The target was a bacterial HEPN domain-containing protein.

Target sequence: MARLDQKGKRFEFLVGKIDKALDDNYYIEAMALTYSLFEERTYKLLERLNIPRKNGDKIFQCLTYFKDYVMNKKISVMPCKCSSDELTTWLQKEFLDSGLIDKIQIWRNKRNDVTHDLAKQDIDYENLEITAKEGRDYFRKYTALIMELKKMV

Starting binder sequence: DEEDEEDEEDVEGYTEEEIEELLERAQRLLERLIEAEDRGDEERARRLERKIRRIVRRFYRREDVLVRLIDRVIHNADMTFALVELIMEVYAEH

In silico complex, binder last:
């Protein structure tokens, strides 16, 4: 497999792997890939916005920090093509008011519950398919917004 | 002692201790795999993949165990992707 030296090519390649898993009905695997990419993108989102986190903080904590910083106007980075107020307003509208961050947090809980349900052999495969596809759809929206953010900061 | 005699390993009857040891080994192998790939050491990467695949194959019928392995590495996207690809390859063999 070619080394993924460029972020854009790496993400395109990895998103393709999620789609392949879904096409083959490997929903648990698709969710695992999606979760891991959510977390990686969230770490980079915090870093780009200079939002601190501790080592070991997981996606739940990181999304909570992001929401807090946007809601309380604590974002301090200097954007290259807009004011800091315009950046904060855009973040509020596109990530928070849209419900996207809350949906990702809910999805994260559903994915974690799948592990518990599988260990009990109590898994609902119809719900599993729905959850896997929701995660992939939320991830596409999230990634598109992060790519747009990269143009501003 | 005698209960270990003449055992044919068929993935059945792993103790929890044996499972944890194999999961820890697989995680370490995944870490080394990513390091080898980052260095461009393709021969070492292929050898490590084979070792990881053998462990995954032992748990083909134990999806709960494979998910535990996923959870061990899920915070590193490169390890997660390598592991999931190996899992899907093993599933495709069956």
């Amino acid at each position: 497999m070619a080394r993924l030296d460029q972020k854009g090519k790496r993400f395109e390649f990895l998103v393709g792997k999620i789609d392949k898993a879904l096409d083959d009905n490997y929903y648990i695997e698709a969710m695992a890939l999606t979760y891991s990419l959510f977390e990686e993108r969230t770490y980079k989102l915090l870093e780009r916005l200079n939002i601190p986190r501790k080592n070991g903080d997981k996606i739940f904590q990181c999304l909570t920090y992001f929401k807090d910083y946007v809601m309380n106007k604590k974002i301090s980075v200097m954007p290259c093509k807009c004011s800091s107020d315009e950046l904060t307003t855009w973040l509020q509208k596109e990530f928070l008011d849209s419900g996207l961050i809350d949906k990702i947090q809910i999805w994260r809980n559903k994915r974690n519950d799948v592990t518990h349900d599988l260990a009990k052999q109590d898994i609902d495969y119809e719900n599993l398919e729905i959850t896997a596809k929701e995660g992939r759809d939320y991830f596409r929206k999230y990634t598109a917004l992060i790519m747009e953010l990269k143009k501003m900061v | 002692d005698e209960e270990d005699e003449e055992d044919e390993e068929d993935v059945e009857g792993y103790t929890e201790e044996e499972i944890e040891e194999l999961l820890e080994r697989a995680q370490r192998l995944l870490e080394r795999l990513i390091e080898a790939e980052d260095r461009g050491d393709e021969e070492r990467a292929r050898r490590l993949e084979r070792k990881i695949r053998r462990i995954v194959r032992r748990f083909y019928r134990r999806e709960d165990v494979l998910v535990r392995l996923i959870d061990r590495v899920i915070h590193n996207a490169d390890m997660t992707f390598a592991l999931v690809e190996l899992i899907m390859e093993v599933y495709a063999e069956h």

All structures and outcomes below were computed predictions, and none was confirmed by experiment.

Round 1 made I74Y and A77S in the starting binder, the first template. Binder I74, in a loop, had packed against target A32 and Y35 and hydrogen-bonded to S36 through its backbone, while A77, in helix 5, only grazed the target. Predicted binding deteriorated sharply. The model could not place the variant reliably; tyrosine may have been too bulky, but neither edit was tested alone.

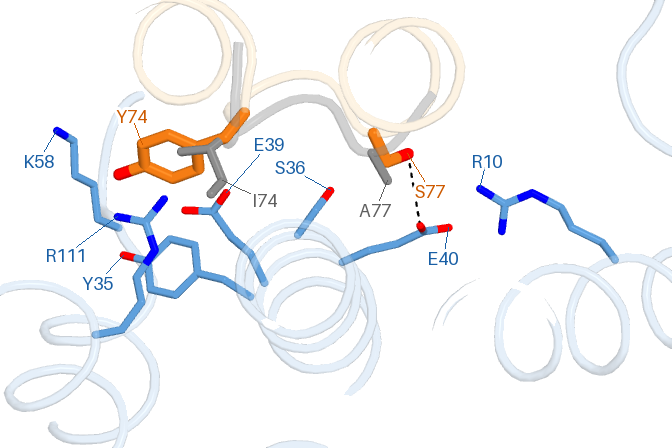
I74Y and A77S, with old side chains gray, new ones orange, and target residues including Y35, S36 and E40 blue. Each close-up shows one of several predicted models, with close polar atoms joined by dashes; the text follows the consensus of the predictions, so the two can differ.

Round 2 made D38E in binder helix 2, where the aspartate had no lasting target contact. Owing to this edit, the modelled complex weakened greatly. The glutamate also made no lasting contact, and binder H75 lost its packing and hydrogen bond with target E39. Nothing at position 38 explained so large a drop.

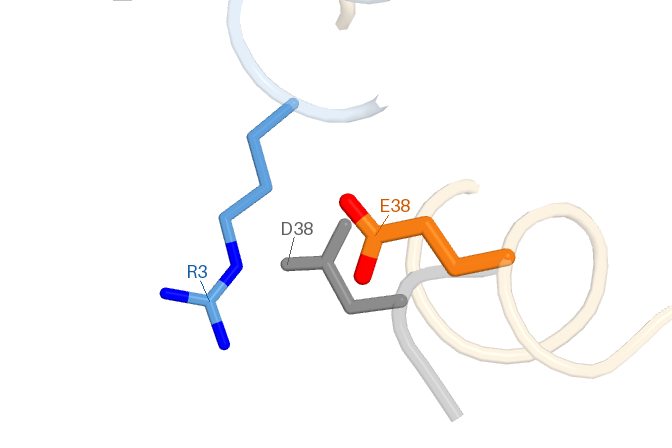
D38E, shown with target R3.

Round 3 made V84R in binder helix 5, where valine had rested against target E29 and L33. Versus the template, the variant was predicted to bind far worse. No dependable pose emerged. Although arginine could in principle pair with E29, a long, charged side chain probably did not fit this site.

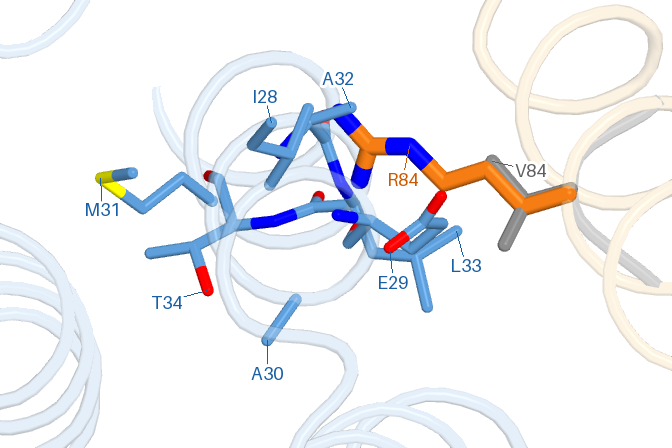
V84R laid onto the template's pose, near target E29, A32 and L33.

Round 4 combined E37D and V84L. Binder E37 had formed a salt bridge with target R3, and V84 had contacted target E29 and L33. According to the structural model, the pair greatly decreased binding. The binder's placement became uncertain. The shorter acid may have fallen short of R3, or even leucine may have crowded position 84.

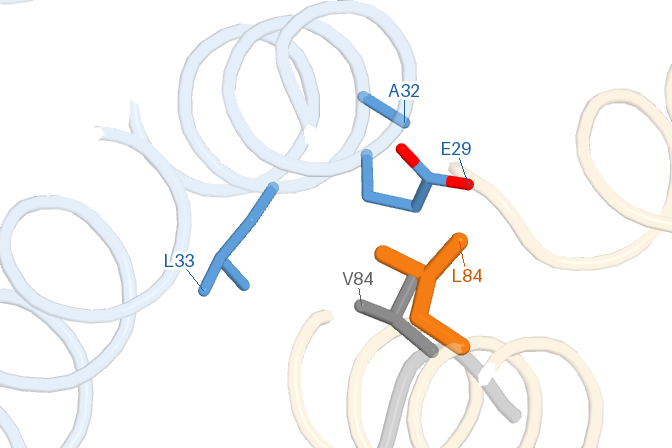
V84L beside target E29, A32 and L33.

Round 5 paired I74T with F81H. Binder I74 had lain against target A32 and Y35, and F81, in helix 5, against target L14, K17, L33 and L37. Introduced into the template, the edits produced essentially no net change in predicted binding. T74 kept Y35 and the backbone bond to S36 but lost A32. H81 lost L37 and reached target R3 and F13, while binder H75 left target E39 and K58. Gains and losses may have cancelled, and the template was retained.

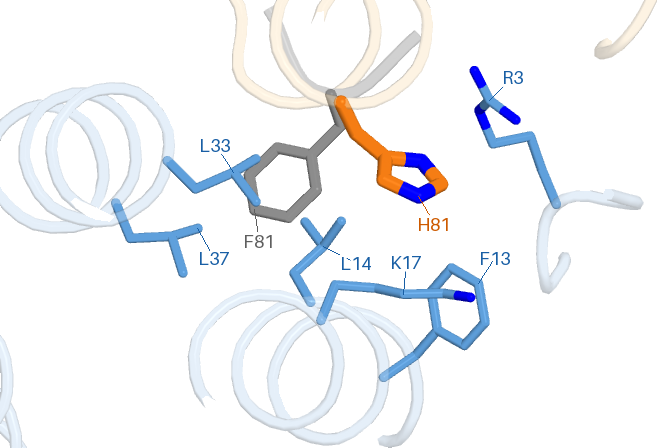
F81H among target R3, F13, L14, K17, L33 and L37.

Round 6 made I34F, E63S, D71F and N76L. In binder helix 4, E63 had touched target L118 near the like-charged E29, and D71 had paired with target R111. Binder I34 and N76 had no persistent contacts. This form of the binder was predicted to grip the target far less tightly. It had no credible pose. Losing the R111 salt bridge was one possible cause among several.

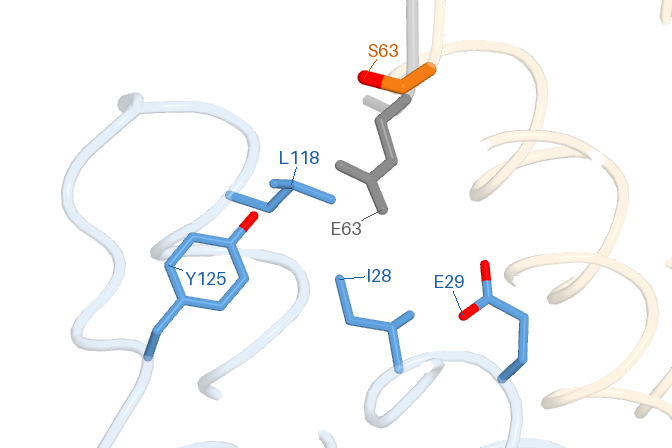
E63S laid onto the template's pose, near target I28, E29, L118 and Y125.

Round 7 made V67I, E85I, M88D and A92L. Binder V67, in helix 4, had contacted target T115 and L118. Along helix 5, E85 had paired with target K17, M88 had covered target A21, Y26 and E29, and A92 had brushed Y26. Computed binding deteriorated severely. No trustworthy complex resulted, perhaps because the edits removed a salt bridge and put an acid near target E29.

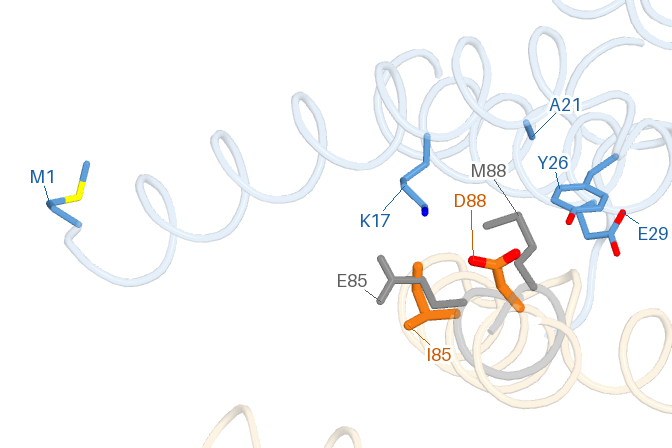
M88D and E85I, with target K17, A21, Y26 and E29.

Round 8 made I74V and F81V. Binder I74 had touched target A32 and Y35, and F81 had spanned target L14, K17, L33 and L37. With these edits, the modelled complex strengthened. V74 preserved the isoleucine's contacts, including the backbone bond to S36, and V81 packed against only L14 and L33. Elsewhere, binder V67 reached target I28, D71 hydrogen-bonded to target T115, and H75 met target Y35. Smaller nonpolar side chains may have let the binder settle closer, though their separate contributions were unknown. This became the template.

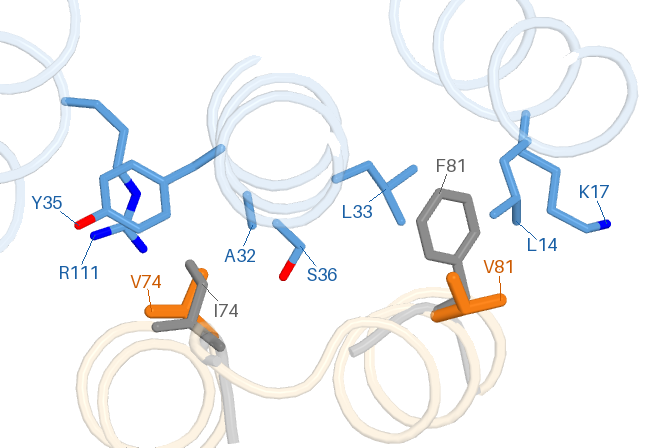
I74V and F81V, with target L14, A32, L33, Y35 and S36.

Round 9 made E63H, R68K, D71A and Y91R. Binder E63 had contacted target I28 and L118, R68 had skimmed target T115, D71 had bonded to target R111 and T115, and Y91, in helix 5, had leaned on target Y26. The variant was predicted to bind worse than the template. The pose shifted: H63 hydrogen-bonded to target E29 and R91 formed a salt bridge with it, but K68 had no stable partner and A71 lost both bonds. Binder V74 also lost target Y35 and S36. The new pairings apparently did not repay these losses.

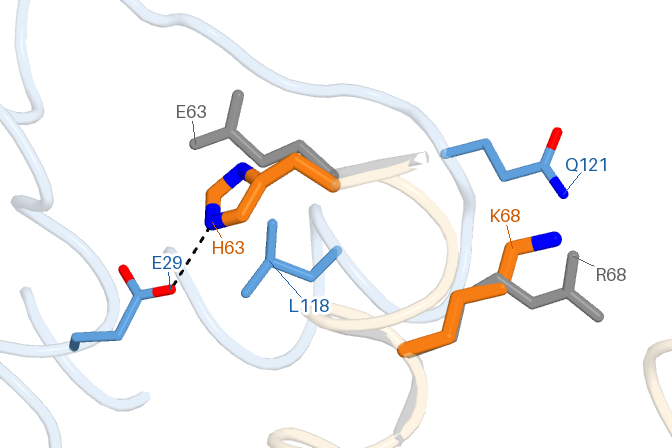
E63H and R68K near target E29, L118 and Q121, with the old binder laid onto the new pose.

Round 10 made A77L, at a binder alanine that had only lightly touched target R10, S36 and E40. According to the model, the edit increased binding. Leucine packed against target L14, S36, L37 and E40, probably filling a partly nonpolar space that alanine had left open. Binder D64 also reached target L118, and binder E37 and E85 gained salt bridges with target R3. The edit was carried forward.

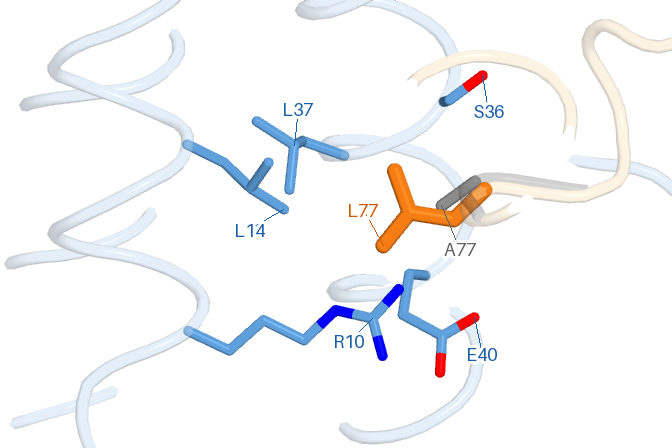
A77L among target R10, L14, S36, L37 and E40.

Round 11 combined D38R and D78E. Binder D38 had grazed target L4, and D78, in helix 5, had formed a salt bridge with target R10. Introduced into the template, the pair produced a loss in predicted binding. Neither new residue held a contact, and binder T80 lost its hydrogen bond to target S36. Glutamate preserved the charge at 78 but may have been too long for the R10 pairing, although D38R could also have contributed.

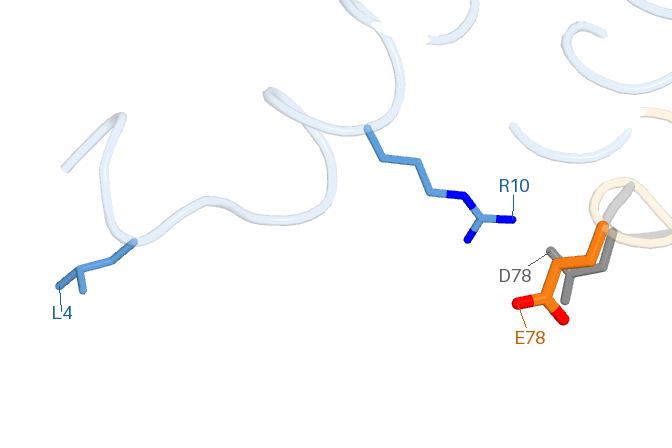
D78E, with target L4 and R10.

Round 12 made Y60R at a binder loop position with no regular target contact. The Y60R form was predicted to grip the target about as tightly as the template. Arginine found no partner either, which likely explained the indifference, and the edit was not kept.

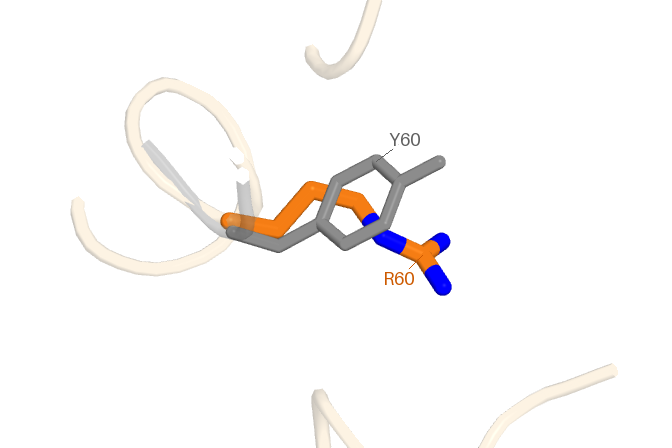
Y60R, with no target residue close enough to be drawn.

Round 13 made V67T, E85D, M88I and Y91K. Binder V67 had contacted target I28, T115 and L118; E85 had paired with target R3 and K17; M88 had touched target A21, Y26 and E29; and Y91 had rested on Y26. Predicted binding improved over the template. T67 kept T115 and L118, D85 kept the K17 salt bridge, and I88 kept Y26 and E29. K91 stayed on Y26 and added a salt bridge to E29. That pairing may have helped, but arginine had made it in round 9 without an overall gain, so no single edit could take the credit. All four entered the template.

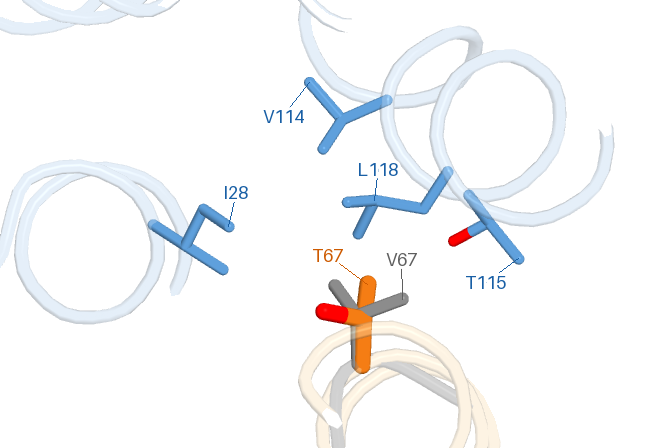
V67T beside target I28, V114, T115 and L118.

Round 14 made R68Y, V84A, I87N and K91N. Binder R68 had scarcely reached target T115. Binder V84, I87 and K91 had all contacted target E29, with V84 also on L33 and K91 on Y26. Owing to these edits, the computed complex weakened drastically. The model found no convincing pose, plausibly because nonpolar packing and the salt bridge around E29 were stripped away together.

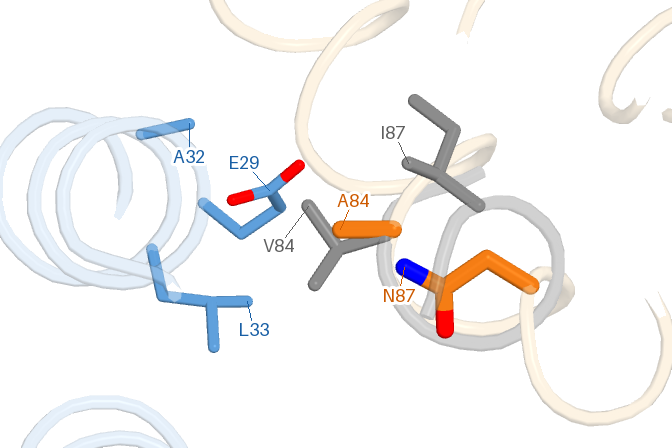
V84A and I87N laid onto the template's pose, near target E29, A32 and L33.

Round 15 returned to D38E, with the binder's aspartate again lacking a lasting target contact. The variant was predicted to bind about as well as the template, and it was not kept. Glutamate again held no contact. The contrast with round 2 suggested that the effect depended on the rest of the binder, or reflected variability in the prediction.

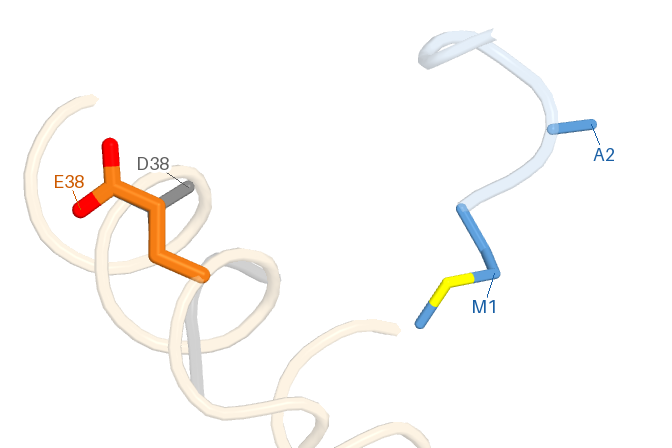
D38E, shown with target M1 and A2.

The best design came from round 13 and carried V67T, I74V, A77L, F81V, E85D, M88I and Y91K. It had a confidently modelled interface and was predicted to bind far better than the starting binder.

Final binder sequence: DEEDEEDEEDVEGYTEEEIEELLERAQRLLERLIEAEDRGDEERARRLERKIRRIVRRFYRREDVLTRLIDRVVHNLDMTVALVDLIIEVKAEH

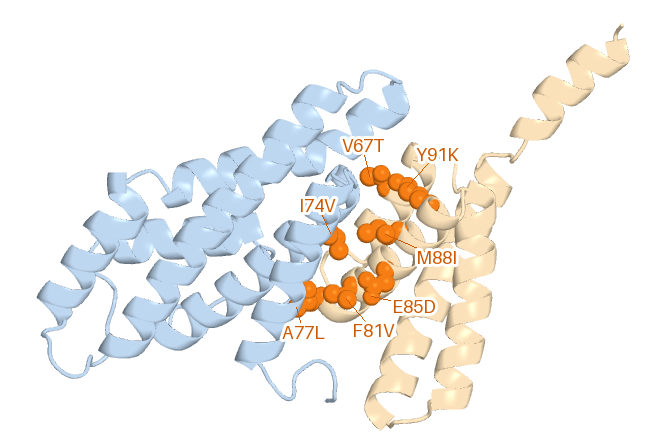
The final complex, with the target pale blue, the binder pale orange, and side chains that differ from the start as orange spheres.

Overall, the predictions favored a binder that met this target with helix 4, helix 5 and the loop between them. The center called for compact nonpolar side chains: binder V74 against target A32 and Y35, V81 against L14 and L33, and V84 against E29 and L33. Leucine at binder position 77, reaching target L14 and L37, gave the only gain traced to a single edit. Binder T67 covered target T115 and L118, while I87 and I88 packed around target E29.

Around this center, the favored design matched charges: binder D71 with target R111, D78 with R10, D85 with K17, and K91 with E29. Hydrogen bonds tied binder T80 and the backbone of V74 to target S36, and binder H75 to target E39.

The predictions argued against replacing binder V84, most clearly with arginine. With less certainty, because the edits came in groups, they also disfavored a bulky aromatic at binder position 74, an acid at 88, a longer acid at 78, and removing the negative charge at 71 or 85.